The target was pyruvate/ketoisovalerate oxidoreductase from Hippea, possibly a single domain of it.

Target sequence: MKIVILGVGGMGAISLSKTIASMAISKGLSVKSSEIHGMAKKGGLVEIQMKVGEGLNGVVLQGEADFVIVLDERYREYGFAFLKKEGRLLMAEANVREQIAKEFGDVKFVSSYILGLFVKLGDVFIKDDALEVLRNFKDADKNLMAFGRGLK

Starting minibinder: PDFVITLQDYTPGQTITLTVYLDENDDGSWSYEAEVEVDSDDDDIDEDDVAERIRRMAQNVLGRFAAQRGASVTVDVEFEGGEFVVTLTFQ

Co-folded model of the target and the binder:
């Protein structure tokens, strides 16, 4: 399974990738990832490429991704370049990001909302896989609420 | 830094971090500094494997950066004198 996560600093992209890695490892799957931080500490592109299952490295080429996760719509078109023909793109819409930022006090919780959308697909991971990781988070209550929204 | 590239393996744990500083000179050429750090659960590091992994990822990232500017870059990585040496050649 090949995953690309695209966001900006402070949106929880790295935390999301670590959560997916933890879920995969708990199921006995190998994980390799690459994290790219360009030019800016916050507000700059954060690009994460992941392989879950067998893989030699964490590099995901254009047209290879089974899933593209877009935390900031500015990178939607860039994200499409990674997507394979039958791949799925998940995106946090601007209105959902704004609602999460307003309700929870930080847009970073959008990463747990997207995790809900990802688990909802029902391919490799189930709800309990994510709960085992999220309940140990700092601010676990907010992350669990955001995750629950994505599952709906 | 202009780029921080982290390669992460989880079983066994290994983190390879490449930090790149770029500076465009007045003549349009590029100056750079590149540093590699390896943190591994396994003390017995395969230097040839690590060098190739750094090279492939750096070529992917920096190649895209150069292409956006109408240029190209070649990345070479060697293990010399107990450290990884990254060489960037811009064209």
């Amino acid at each position: 399974m090949k995953i690309v996560i695209l966001g900006v600093g402070g949106m929880g992209a790295i935390s999301l990738s670590k959560t997916i890695a933890s879920m995969a490892i708990s199921k006995g799957l190998s994980v390799k990832s690459s994290e790219i931080h360009g030019m800016a500490k916050k507000g700059g592109l954060v690009e994460i490429q992941m392989k879950v299952g067998e893989g030699l490295n964490g590099v995901v080429l254009q047209g290879e991704a089974d899933f593209v996760i877009v935390l900031d719509e500015r990178y939607r078109e860039y994200g499409f370049a990674f997507l394979k023909k039958e791949g799925r793109l998940l995106m946090a819409e601007a209105n959902v990001r704004e609602q999460i930022a307003k309700e929870f006090g930080d847009v970073k919780f959008v990463s747990s909302y997207i995790l809900g959308l990802f688990v909802k697909l029902g391919d490799v991971f189930i709800k309990d896989d994510a709960l085992e990781v999220l309940r140990n988070f700092k601010d676990a209550d907010k992350n669990l609420m955001a995750f629950g929204r994505g599952l709906k | 830094p202009d780029f921080v590239i982290t390669l992460q393996d989880y079983t066994p744990g290994q983190t390879i971090t490449l930090t790149v500083y770029l500076d465009e000179n007045d003549d349009g050429s590029w100056s750079y500094e590149a540093e590699v750090e390896v943190d591994s659960d396994d003390d017995d590091i395969d230097e040839d494997d690590v060098a190739e992994r750094i090279r492939r990822m750096a070529q992917n990232v920096l190649g895209r950066f150069a292409a956006q500017r109408g240029a190209s870059v070649t990345v070479d990585v060697e293990f010399e004198g107990g450290e990884f040496v990254v060489t960037l050649t811009f064209q």

Every structure and binding outcome here was predicted by computation, and none was measured.

The first variant, F3Y+T6V, greatly improved the modelled interface and became the incumbent. Both mutations lay in binder strand 1. F3 had rested against target G38, and tyrosine reached target K42 as well. V6 kept threonine's backbone hydrogen bond to target E35 and added packing against it, plausibly because valine suits a strand and the nonpolar stem of glutamate. The pose shifted: binder D2 and E24 formed salt bridges with target K41 and K42, respectively, while binder M57 and V61 left target I36. Neither mutation could be credited alone.

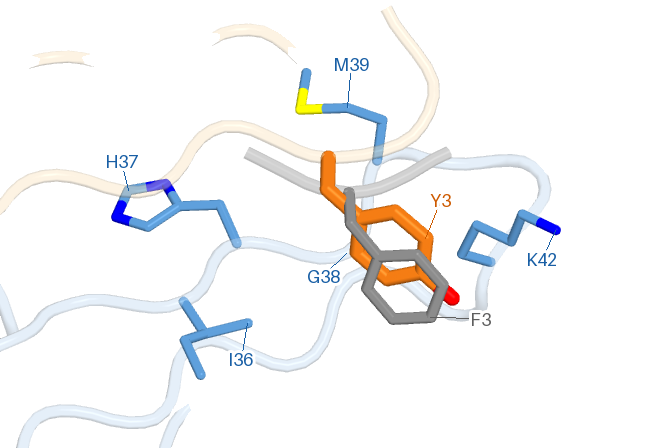
F3Y beside target I36, H37, G38, M39 and K42, with the old side chain gray, the new one orange and target residues blue. In every panel, a dashed line is a polar contact in that particular model; some don't hold up in repeat predictions, and the text doesn't count them.

With D9Q+V61F, the modelled interface deteriorated sharply. In the incumbent, D9 on strand 1 formed a salt bridge with target K32, and V61 on helix 1 packed against target S34 and V59. The variant could not be docked with confidence, so its contacts were unknown. Lost charge pairing or crowding by the ring might have been responsible.

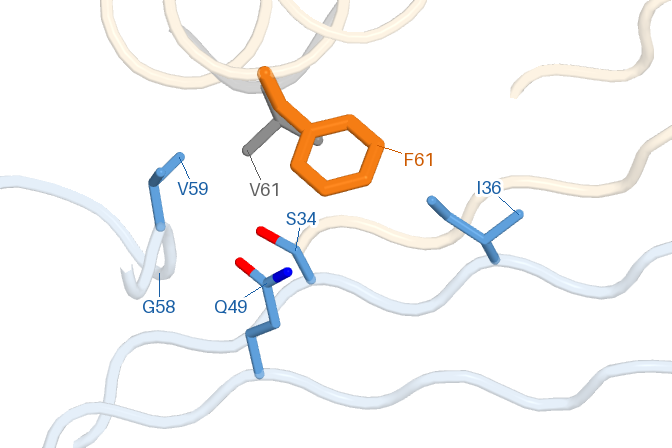
V61F with target S34, I36, Q49, G58 and V59.

I5F+R64S also brought a large deterioration in the model. On strand 1, phenylalanine packed against target I36 as isoleucine had. On helix 1, R64 had grazed target E47, Q49 and V59, whereas serine made no consistent contact. Binder F65 lost its packing on I36, perhaps displaced by the new ring, and the salt bridge from binder D2 to target K41 disappeared.

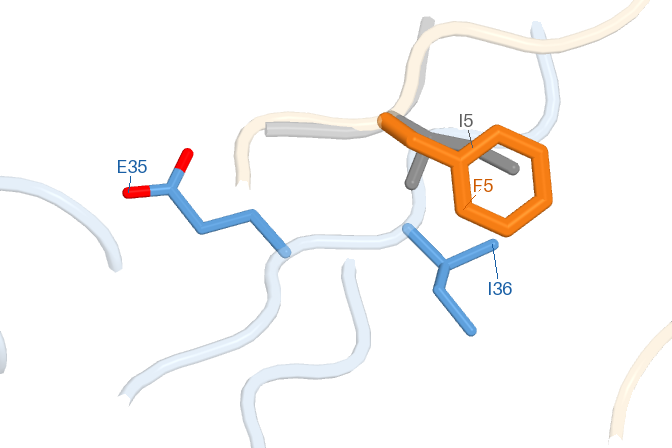
I5F next to target E35 and I36.

R64S alone made the modelled interface deteriorate, though less severely. Only the arginine's light contacts were lost, so its reach or its charge near target E47 may have mattered more than they suggested. The gap between this variant and the double mutant implied that I5F carried a cost of its own.

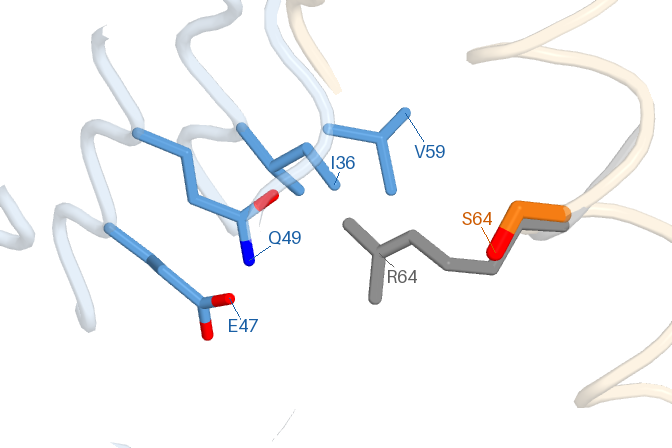
R64S with target I36, E47, Q49 and V59.

The modelled interface deteriorated with Y3K. Tyrosine had packed against target G38 and K42, but lysine only brushed H37. The salt bridges from binder D2 and E24 to target K41 and K42 vanished too. The ring probably helped seat this end of the strand, and a positive charge was likely unwelcome near the target's lysines.

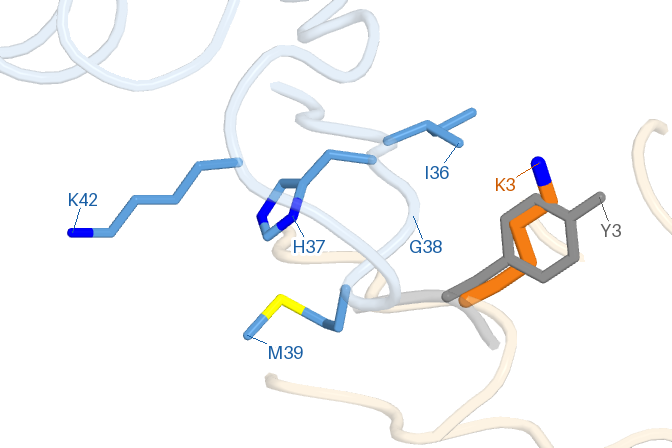
Y3K beside target H37, G38, M39 and K42.

Q8H+Y10F, both in strand 1, caused a steep deterioration of the modelled interface. Histidine retained the backbone hydrogen bond to target S33 and added packing and a hydrogen bond with target E35. Phenylalanine covered target A21, I25 and V31 as tyrosine had, but the backbone bond to V31 was lost. Binder E24 also lost its salt bridge, and binder R53 approached the like-charged target K32. Blame could not be divided from this pair.

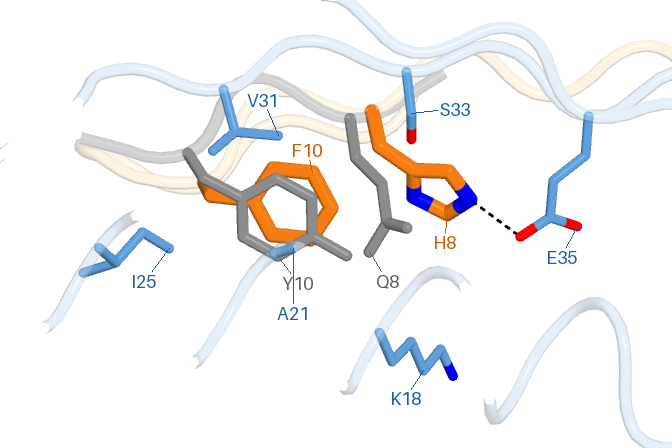
Y10F and Q8H with target A21, I25, V31, S33 and E35.

N60E improved the modelled interface and was carried forward. Asparagine at this helix 1 position had simply packed against N57 in a target loop. Glutamate kept that contact and added a hydrogen bond, which its longer reach and accepting carboxylate may have allowed. Binder M57 also settled against target K32 and S33.

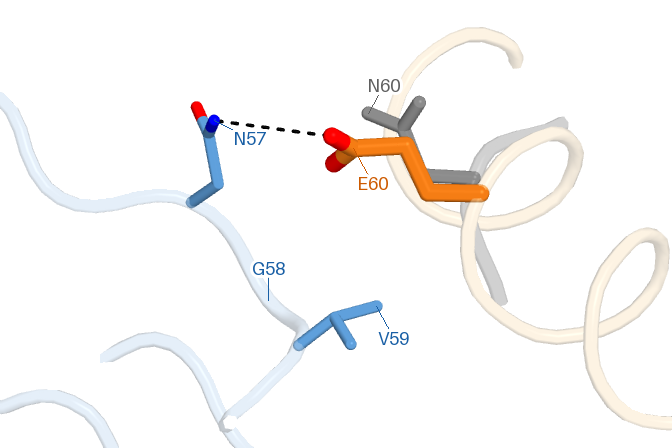
N60E near target N57, G58 and V59.

The modelled interface improved again with M57L, giving a new incumbent. On helix 1, methionine had lain against target K32 and S33, while leucine lay against K32 and G58. Binder E60 moved its hydrogen bond from target N57 to the backbone of G58, and the salt bridge from binder D9 to K32 lapsed. Leucine's shape may have fitted the helix more closely to this loop.

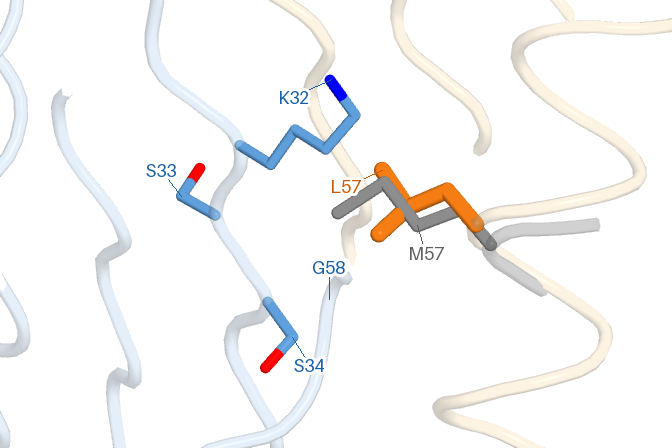
M57L with target K32, S33, S34 and G58.

Under Q8H+R64I, the modelled interface deteriorated badly. Histidine again added contacts with target E35. R64, which by now packed on target V59 and L61, gave way to an isoleucine that lay against target Y78 instead. The pose shifted, binder Y3 and E24 lost their hold on target K42, and binder R53 again came near target K32.

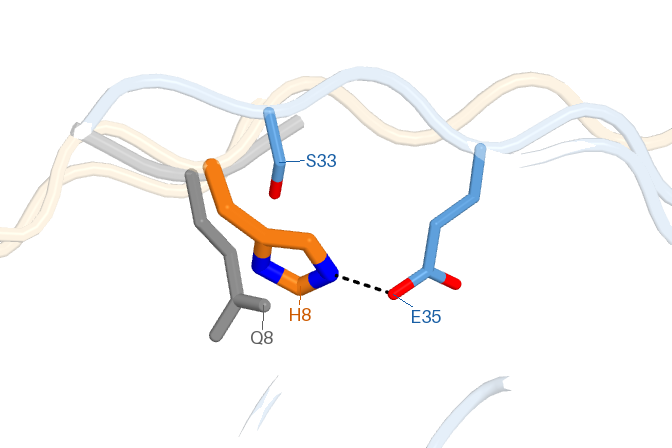
Q8H, from the double mutant, with target S33 and E35.

Q8H by itself was enough for a large deterioration of the modelled interface. The backbone bond to target S33 survived and the E35 contacts reappeared, but the pose moved. Binder P12 left target G28, binder L57 left G58, and binder E24 lost its salt bridge. Binder R53 neared target K32, as in every histidine variant. Engaging E35 apparently cost a better arrangement elsewhere. This also left the separate effects of Y10F and R64I unresolved.

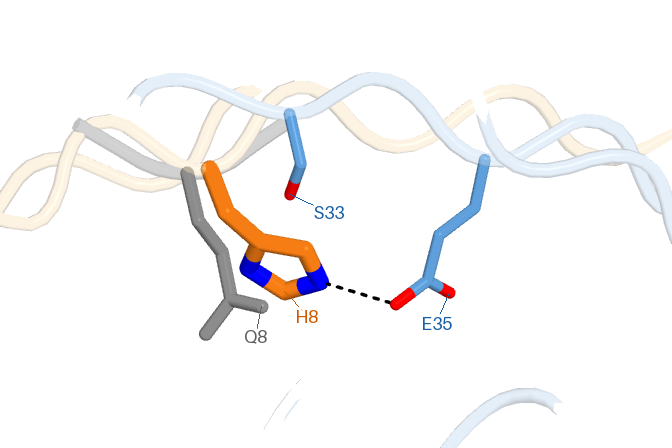
Q8H alone, beside target S33 and E35.

V85I left the modelled interface essentially unchanged, and the incumbent stayed. Neither valine nor isoleucine at this strand 5 position made lasting contact with the target. The salt bridge between binder D9 and target K32 returned without evident benefit.

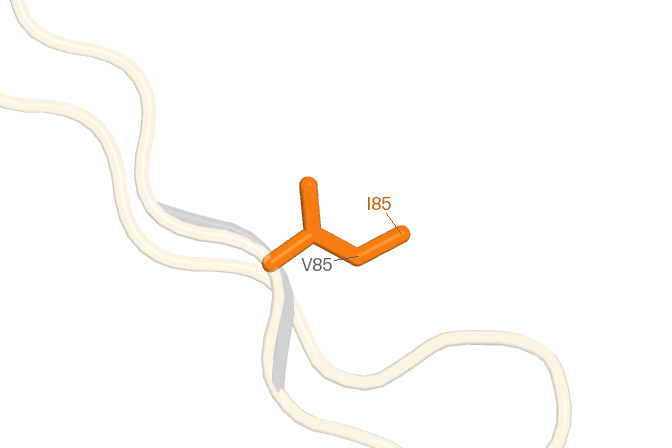
V85I, with no target residue close enough to draw.

P1M+Y10Q made little difference to the modelled interface and was not kept. At the binder's N-terminus, methionine only skimmed target M39, as proline had. Glutamine lost the tyrosine's packing on target A21 and V31 but retained contact with I25 and the backbone bond to V31. The ring therefore seemed dispensable, although compensation by P1M was not excluded.

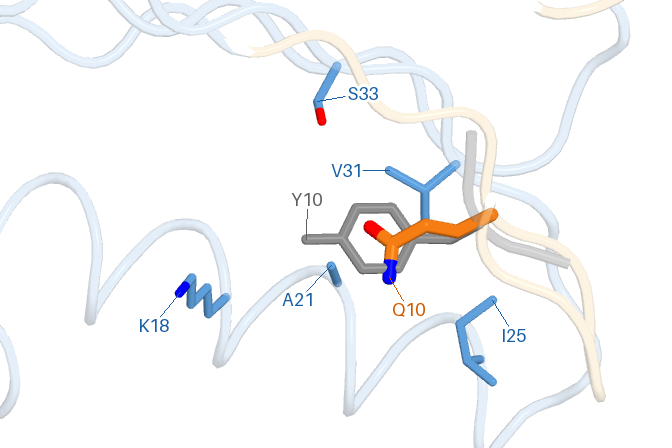
Y10Q with target K18, A21, I25, V31 and S33.

The modelled interface held level with Q59E, so the incumbent stood. Neither side chain at this helix 1 position engaged the target consistently. Its neighbour E60 switched its hydrogen bond from target G58 back to N57, and binder L57 left G58. Those particular G58 contacts thus seemed an incomplete explanation for the earlier gain from leucine.

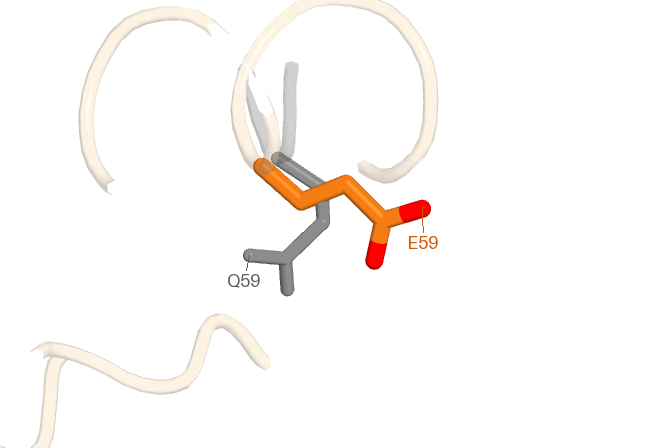
Q59E, with no target residue near enough to show.

V6L+L57I led the modelled interface to deteriorate. Leucine on strand 1 reproduced valine's backbone bond and packing with target E35. Isoleucine on helix 1 kept target K32 but lost G58. Branching at the beta carbon generally suits strands better than helices, and this variant removed it from the strand and added it to the helix, so either mutation could have contributed.

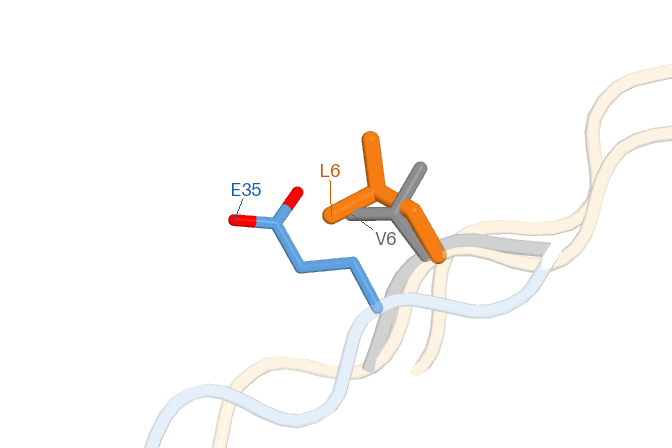
V6L against target E35.

Q68D had no appreciable effect on the modelled interface and was set aside. Both glutamine and aspartate at this helix 1 position lacked a persistent target partner. Binder R64 lost its packing against target L61, at no apparent cost.

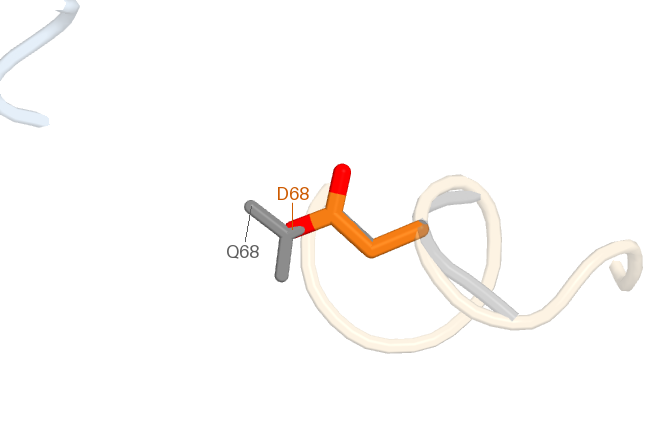
Q68D, with no target residue within drawing range.

With Y3G, the modelled interface deteriorated. Glycine removed the ring that had packed on target G38 and K42, leaving only faint contact with H37, G38 and M39. Binder D2 lost its backbone bond to M39 and its packing on K42. Since glycine and lysine both did worse than tyrosine, the ring's absence was the likely common cause, with glycine's flexibility perhaps loosening the strand further.

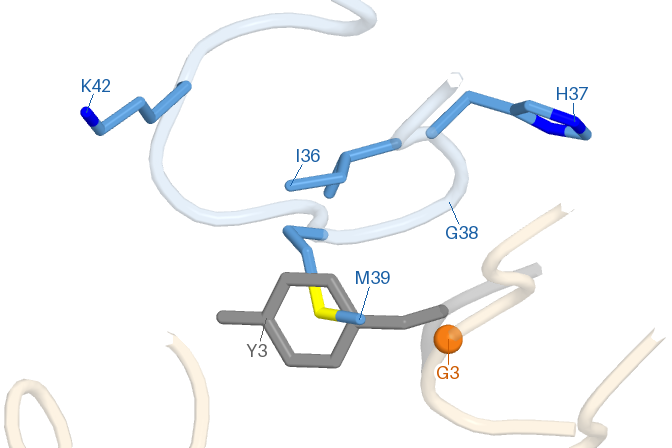
Y3G beside target H37, G38, M39 and K42.

The best design combined F3Y+T6V+N60E+M57L. Its modelled interface was confidently predicted and greatly improved over the start.

Final sequence: PDYVIVLQDYTPGQTITLTVYLDENDDGSWSYEAEVEVDSDDDDIDEDDVAERIRRLAQEVLGRFAAQRGASVTVDVEFEGGEFVVTLTFQ

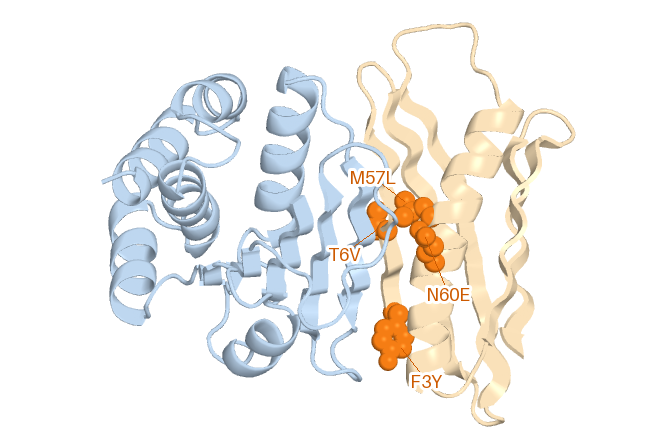
The final complex, with the target pale blue, the binder pale orange and side chains that differ from the start as orange spheres.

Overall, the predictions favored a binder strand paired along the target's edge, with backbone hydrogen bonds from binder positions 2, 4, 6, 8 and 10 to target M39, H37, E35, S33 and V31. They favored tyrosine at 3 against target G38 and K42, with acidic D2 and E24 meeting the target's lysines. Branched aliphatic residues suited positions 5 and 6, against target I36 and E35, although valine at 6 was never tested alone. Glutamine was preferred at 8, while the ring at 10 appeared less important.

On helix 1, the models favored leucine at 57, glutamate at 60 and a long arginine at 64, facing the target loop from N57 to L61, with binder V61 and F65 adding nonpolar packing. They disfavored histidine at 8, lysine or glycine at 3, serine at 64 and probably phenylalanine at 5, along with the pairs D9Q+V61F and V6L+L57I. The mutations tried at noncontacting positions 59, 68 and 85 offered no predicted gain.